# Side-chain swaps in a nanobody against KLTH0F17930p

The target is KLTH0F17930p from Lachancea, possibly a single domain of it.

Target sequence: MCPGVLVCRKQLFGTASLHNIVPSELSHGWEPQVELFEGLICVCELMSKNDDIPWYRIVFEWQDGGGEKRQGQVKFFGQTAIMKGTIDLNKTVKNREEWFEILMECSDQRSVALELRIKDIREDQNFRDLLFRIREEYEMIDEMMGESDDFGDFIG

Starting nanobody, numbered sequentially rather than by an antibody scheme: QVQLVESGGGLVQAGGSLRLSCAASGRISSLYAVGWFRQAQGKEREFVATILMWRNRGYYTNSVKGRFTISRDDATNTVYLQMNSLKPEDTAIYYCAARLGPSGRGGLRASTYDYWGQGTQVTVSS

A model of the two together, with the target as the first chain:
């Protein structure tokens, strides 16, 4: 989950998979694509400092296959950095037509790009629709701020 | 098709308040955004405020932040603009506009709104 940050809203998009990305120069099979994760994908809306700019984070959580969850506990797998605007959104999620390149947080100083696929076609469309709405909202915020050099925690 | 009807305009002294209403002929929850624009005599139409229906969040041009509040009532399919601490510079015809879906160009440009009301006059005397 998102430790140390309050979640205002969480939206589930069903089951997703994450794979390593094989560069085209290594496509000869020397570094095969491997499924690193299969489980739940959700988008968390986070409480920004002044509640003036919506913040988002994409979170991946294990789901017990045929077994029951332990008393409402959810096993965290990984997440993106917090997206706080258009630059973060563009860096974090890239549309590759049938899949997304997603930048996963490994540490404060490192991240890794993975191949994201959402299994259910309706949930995939819902995820794309949400990303489009978030992008539009950030573009609107950018337009209101004009050429602001500090996109910080204040917009209104 | 959505029809929009503004009401609540009128004459008010500087420092006073007015609440504009925008009644829609259909469900406002199905719209992407509902916004307010204004046009002072001799000037171009300018953005005032908008509410994104999908996340229920209002956004405002700088000159009205802290003074104006946009809100909605889904039961009556009405969007409101509460205008406090009014100034003579706020004098204009105020238009309600609705947008059906995202356009990929943000929500501040009048050209991205699909339906428009007839406007209501707001006059702020000194």
């Amino acid at each position: 989950m998102c430790p140390g940050v309050l979640v205002c809203r969480k939206q589930l998009f069903g089951t997703a998979s994450l794979h390593n990305i094989v560069p085209s120069e290594l496509s000869h099979g020397w570094e095969p694509q491997v499924e690193l994760f299969e489980g739940l994908i959700c988008v968390c809306e986070l409480m920004s400092k002044n509640d003036d700019i919506p913040w988002y984070r994409i979170v991946f959580e294990w789901q017990d296959g045929g077994g029951e969850k332990r008393q409402g506990q959810v096993k965290f797998f990984g997440q993106t950095a917090i997206m706080k605007g258009t630059i973060d959104l563009n860096k974090t999620v890239k549309n590759r037509e049938e899949w997304f390149e997603i930048l996963m947080e490994c540490s404060d100083q490192r991240s890794v790009a993975l191949e994201l696929r959402i299994k259910d076609i309706r949930e995939d469309q819902n995820f794309r629709d949400l990303l489009f709405r978030i992008r539009e909202e950030y573009e609107m915020i950018d337009e209101m701020m004009g050429e602001s050099d500090d996109f910080g925690d204040f917009i209104g | 098709q959505v029809q929009l009807v503004e009401s609540g305009g009128g004459l008010v002294q500087a420092g006073g308040s007015l609440r504009l209403s925008c009644a829609a002929s259909g469900r406002i929850s199905s719209l992407y955004a509902v916004g307010w624009f204004r046009q002072a005599q001799g000037k171009e139409r300018e953005f005032v405020a908008t509410i994104l229906m999908w996340r229920n969040r209002g956004y405002y041009t700088n000159s009205v932040k802290g003074r104006f509040t946009i809100s909605r009532d889904d039961a009556t399919n009405t969007v409101y603009l509460q205008m406090n601490s009014l100034k003579p510079e706020d004098t204009a015809i105020y238009y309600c506009a609705a947008r059906l879906g995202p356009s990929g160009r943000g929500g501040l440009r009048a050209s991205t709104y699909d339906y428009w009301g007839q406007g209501t006059q707001v006059t702020v005397s000194s």

All structures and changes in binding described here are computed, and none has been checked by measurement.

## W54Y + Y59R + S103D

Predicted binding is greatly reduced, and the starting design remains the current lead. In its CDR2, W54 rests on target L130 and R133, while Y59 lies against target E137, M140, I141 and M144 and hydrogen-bonds to E137. In CDR3, S103 hydrogen-bonds to target E136. The mutant cannot be placed reliably. Charge on a greasy patch, or aspartate beside glutamate, could each be costly.

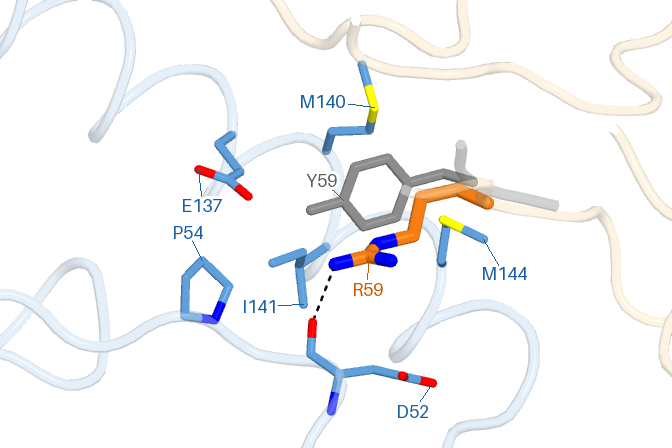
Binder Y59R near target E137, M140, I141 and M144, with the old side chain gray, the new one orange and target residues blue. The close-ups each come from a single predicted structure, whose polar contacts are dashed; some don't hold up in repeat predictions, and the text doesn't count them.

## Y32F + R55K + Y59G

Predicted affinity falls sharply, so the lead stays. Phenylalanine lacks the hydroxyl of Y32, a CDR1 residue that hydrogen-bonds to target E136. Lysine keeps the charge but not the shape of R55, which forms salt bridges with target E45 and E137. Glycine removes the Y59 side chain altogether. With no dependable model of the complex, the blame cannot be divided.

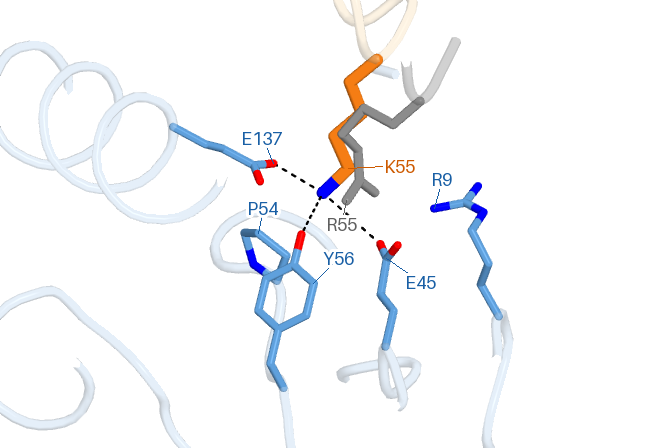
Binder R55K with target R9, E45, P54, Y56 and E137.

## R105D + G107D

This mutant is a predicted loss and is dropped. Binder position 105 keeps its backbone hydrogen bond to target E136. G107 only grazes the target, but D107 presses against target E143, putting like charges together. Repulsion from this acidic helix is a plausible cause, though removing the arginine's charge may also matter.

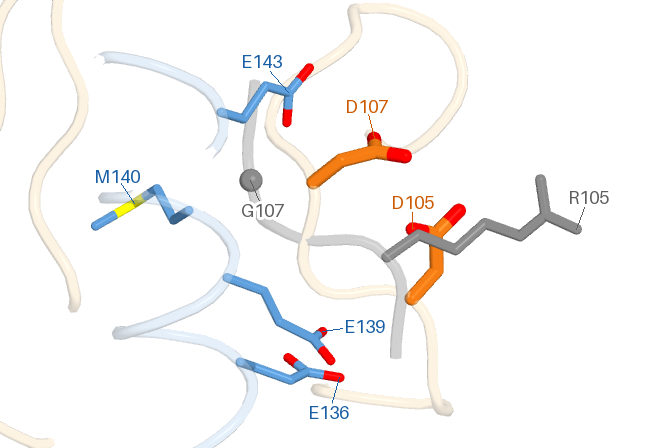
Binder R105D + G107D with target E136, E139, M140 and E143.

## L52N + Y59L + L108A

Predicted binding is much weaker, and the lead is unchanged. Binder L52, Y59 and L108 all touch target M140, with L108 also reaching E143 and M144. The swaps make this nonpolar cluster smaller or more polar, which probably leaves the methionines poorly covered, although the mutant's position is too uncertain to show it.

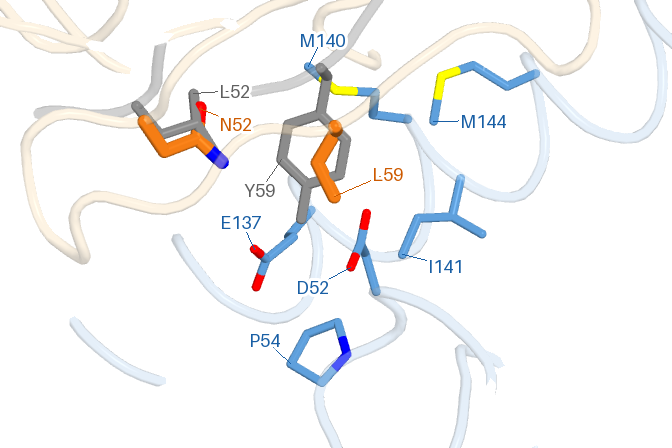
Binder Y59L + L52N near target E137, M140, I141 and M144.

## W54E + L108V

A large predicted loss rules this pair out. Glutamate replaces the broad ring lying on target L130 and R133, and valine shortens the side chain that meets target M140 and M144. Both could weaken packing, but no trustworthy arrangement emerges.

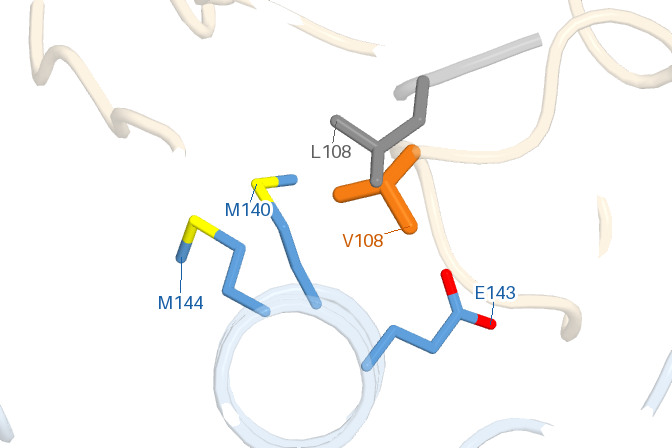
Binder L108V with target M140, E143 and M144.

## T50D + L52A + R55N

Predicted affinity drops steeply, and the starting design still leads. T50D puts a charge at the edge of target M140, L52A cuts back the packing on E137 and M140, and R55N gives up salt bridges to target E45 and E137. The mutant finds no convincing placement, and the effect of each swap is unknown.

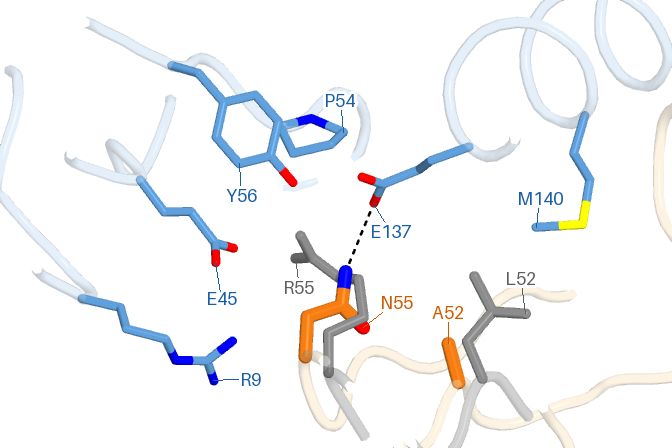
Binder R55N + L52A with target R9, E45, P54, Y56, E137 and M140.

## P102T + G104D

Predicted binding is reduced, so neither swap is kept. Binder P102 sits on target F132 and E136, and the G104 backbone hydrogen-bonds to E136. Proline and glycine often set a loop's shape, so replacing them may distort CDR3 while bringing acid next to acid. The modelled complex is too doubtful to confirm this.

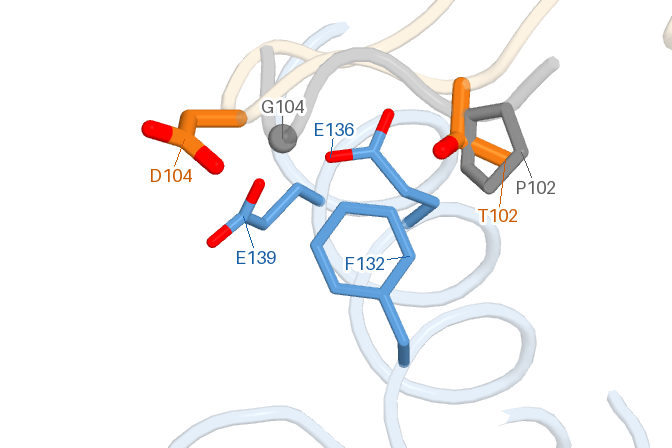
Binder P102T + G104D with target F132, E136 and E139.

## R55H

This swap alone makes predicted binding far weaker and is discarded. Besides its salt bridges, binder R55 packs against target P54 and hydrogen-bonds to target Y56. Histidine is shorter, stiffer and mostly uncharged, and may fit this polar site poorly. No reliable structure shows how.

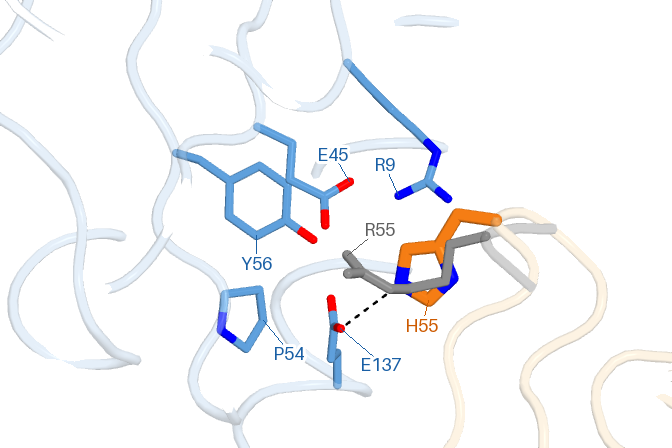
Binder R55H with target R9, E45, P54, Y56 and E137.

## Y59I

Predicted affinity falls a long way, leaving the lead in place. Isoleucine is hydrophobic, but it can neither hydrogen-bond to target E137 nor offer a flat ring to M140, I141 and M144. Although the mutant's placement is unresolved, this isolated swap suggests that greasiness alone is not enough at binder position 59.

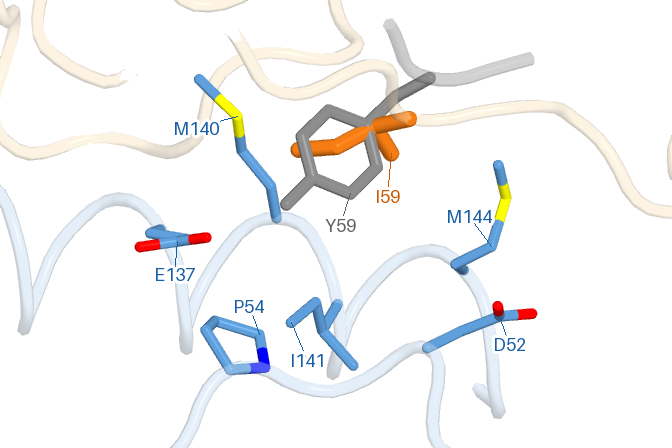
Binder Y59I near target E137, M140, I141 and M144.

## G106E

Predicted binding is improved, and this mutant becomes the current lead. G106 only brushes target E136, E139 and E143, and E106 makes no lasting contact with the target. The contacts do not explain the gain, though a change in the loop's preferred shape is possible.

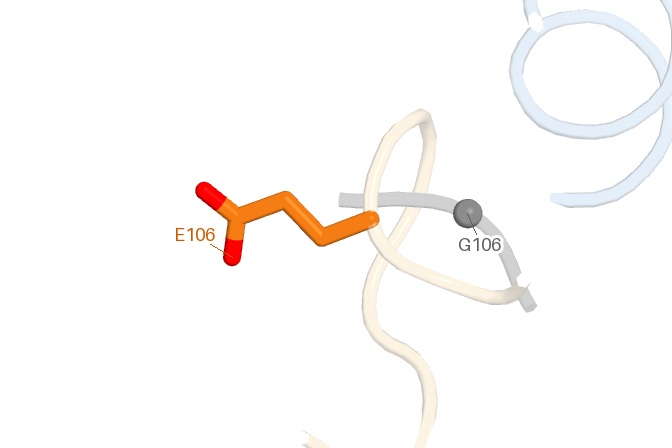
Binder G106E, with the old binder laid onto the new pose and no target residue close enough to draw.

## L31I + R55N

Predicted affinity rises, and both swaps join G106E in the lead. Binder position 31 has no stable target contact before or after. N55 trades the arginine's salt bridges for a backbone hydrogen bond with target R9 and a hydrogen bond to E137. Binder R57 now pairs with target E45 and packs on P54, and W54 reaches target I134, while L108 loses touch with E143.

A small polar residue at 55 may leave room for R57 to take over E45, but neither swap is tested alone. The earlier large predicted loss with R55N may therefore reflect T50D and L52A, or the absence of G106E and L31I.

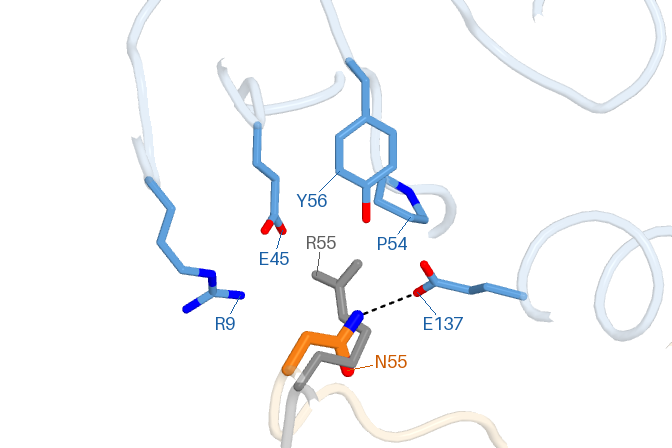
Binder R55N with target R9, E45, P54, Y56 and E137.

## W54Y + R57H + G104H

The result is a large predicted loss, and the lead holds. The binder shifts on the target. Y54 keeps the tryptophan's packing partners and adds hydrogen bonds to target R9, Y56 and E137. However, H57 lacks the salt bridge to target E45, and H104 leans on F132 instead of bonding to E136 through its backbone. Binder R105 also leaves target E139 and E143. The new hydrogen bonds apparently do not compensate.

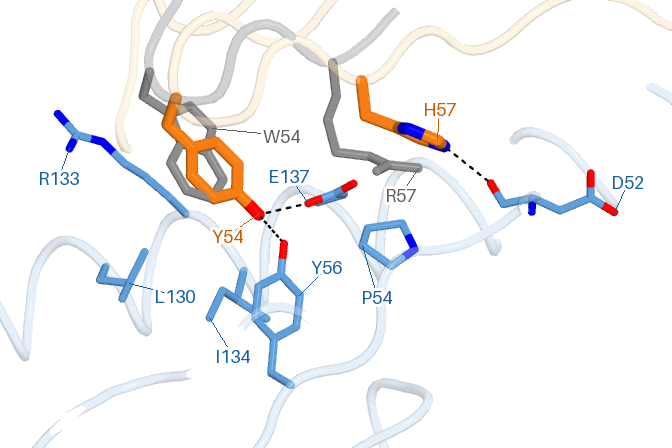
Binder W54Y + R57H with target D52, P54, Y56, L130, R133, I134 and E137.

## L52F

Predicted binding is weaker, so leucine stays. F52 touches the same target residues, E137 and M140. Binder Y32 and L108 gain packing on target E136 and E143 respectively, but W54 loses I134. The larger ring may nudge its neighbours, though the contacts give no clear explanation.

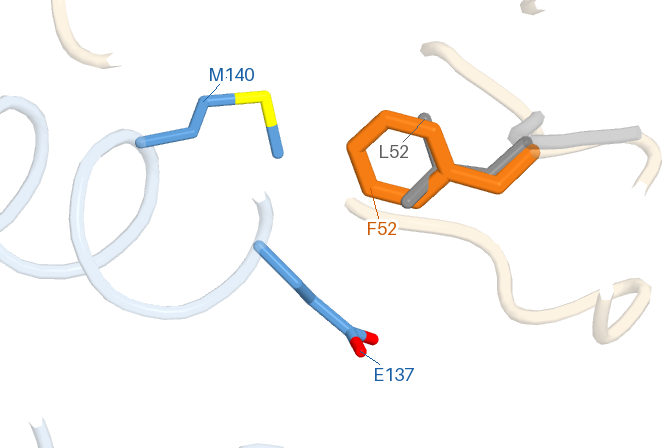
Binder L52F with target E137 and M140.

## Y32R + L52V + N55I

Predicted binding is sharply reduced, and the mutant is set aside. In the lead, Y32 only skims target R133 and E136. Valine has less reach than L52 toward target M140, and isoleucine cannot make the side-chain hydrogen bond from N55 to target E137. Any of the swaps could contribute, and no credible complex is obtained.

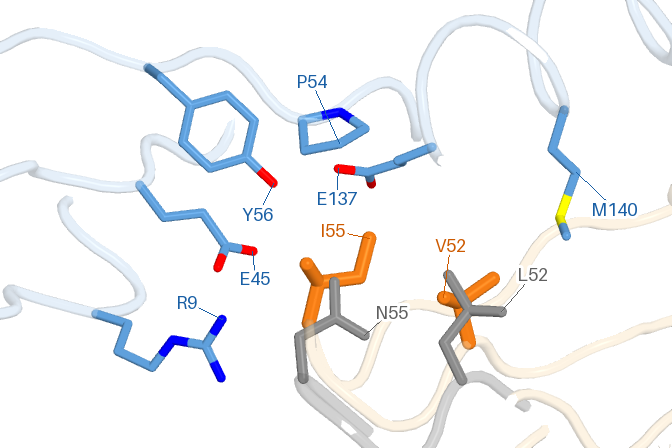
Binder N55I + L52V with target R9, E45, P54, Y56, E137 and M140.

## S103A + G107S + A110P

These swaps give a predicted gain and all enter the lead. A103 loses a backbone hydrogen bond to target E136, while S107 newly packs against target M140. Unlike the earlier aspartate, serine brings no negative charge toward target E143. Binder position 110 stays clear of the target, though proline may stiffen CDR3. The credit belongs to the set.

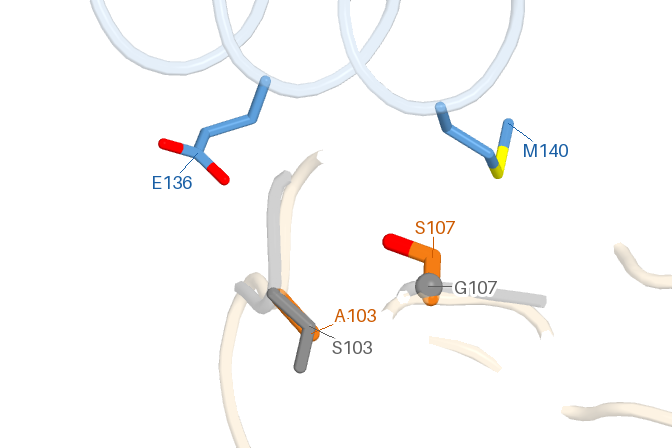
Binder S103A + G107S with target E136 and M140.

## P102K + L108W

Predicted affinity falls heavily, so the lead is retained. K102 loses the proline's packing on target F132. W108 spreads over target E136, E139, M140 and E143 but leaves M144, and the binder shifts. Y59 also loses M144, R57 its salt bridge to E137, and G104 its bond to E136. Added bulk or a reshaped loop may be pulling established contacts apart.

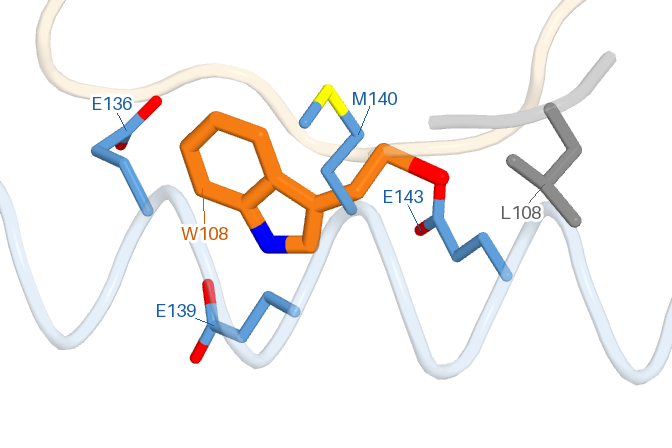
Binder L108W with target E136, E139, M140 and E143, the old binder laid onto the new pose.

## R57K + P102R + A103K

Predicted binding is far weaker, and nothing is carried forward. K57 still touches target P54 but loses the salt bridges to E45 and E137 and the hydrogen bond to the target D52 backbone. R102 and K103 contact much the same residues as before and form no salt bridges. Positive charge alone seems insufficient, and arginine's forked tip may be what suits position 57.

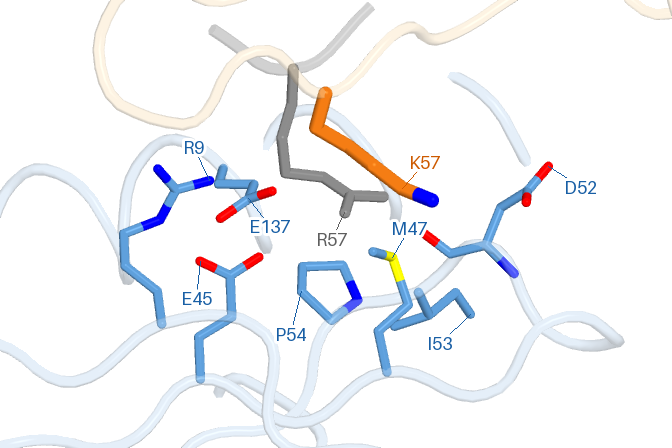
Binder R57K near target E45, D52, P54 and E137.

## R99N + L100N + R109K

Predicted binding is essentially unchanged, and the lead stays. Binder R99 and R109 form salt bridges with target E136 and E143 in the starting design, but none of these positions holds a steady contact in the lead or this mutant, which may explain the tolerance. Elsewhere, R57 exchanges target E137 for D51, and L108 loses M140.

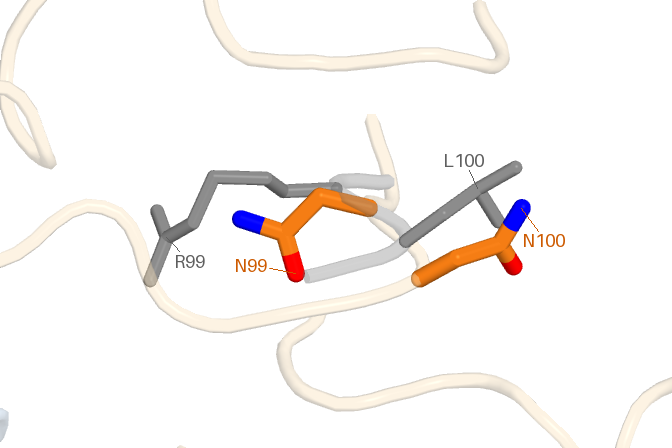
Binder R99N + L100N, with no target residue close enough to draw.

## The final design

The best design carries L31I + R55N + S103A + G106E + G107S + A110P. Its predicted binding is much stronger than that of the start, and its interface is modelled with confidence.

Final sequence: QVQLVESGGGLVQAGGSLRLSCAASGRISSIYAVGWFRQAQGKEREFVATILMWNNRGYYTNSVKGRFTISRDDATNTVYLQMNSLKPEDTAIYYCAARLGPAGRESLRPSTYDYWGQGTQVTVSS

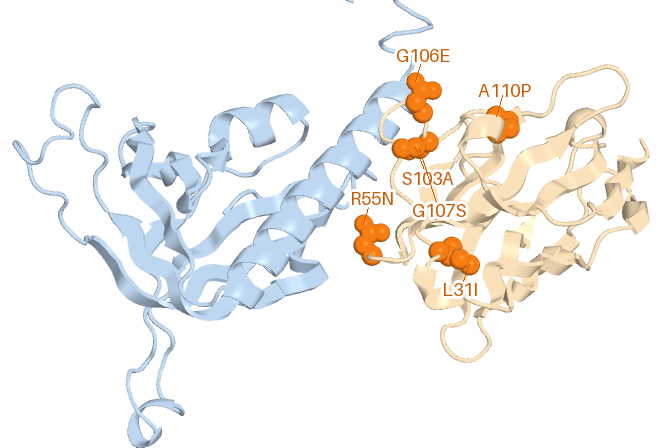
The whole final complex, with the target pale blue, the binder pale orange and side chains that differ from the start as orange spheres.

## What this target wants from a binder

The predictions favor close nonpolar packing around target M140, I141 and M144. Binder Y59 supplies a ring and a hydrogen bond to target E137, leucines suit 52 and 108, and the small T50 and S107 also touch M140. Binder W54 covers target L130 and R133.

Beside this patch, they favor a small polar asparagine at binder 55, bonding to target R9 and E137, with arginine at 57 bridging target E45 and E137. In CDR3, P102 rests on target F132, the G104 backbone bonds to E136, and R105 pairs with E143. The support is most direct at 52, 55 and 59, where single swaps are tested, while most other preferences are inferred from combined swaps.

The predictions argue against isoleucine at 59, histidine at 55 and phenylalanine at 52. Less directly, they discourage shrinking the leucines, adding bulk at 108, and replacing R57, P102 or G104. Acidic side chains are best kept from facing the target's glutamates, as D107 does, although E106, which stays clear of them, is favored.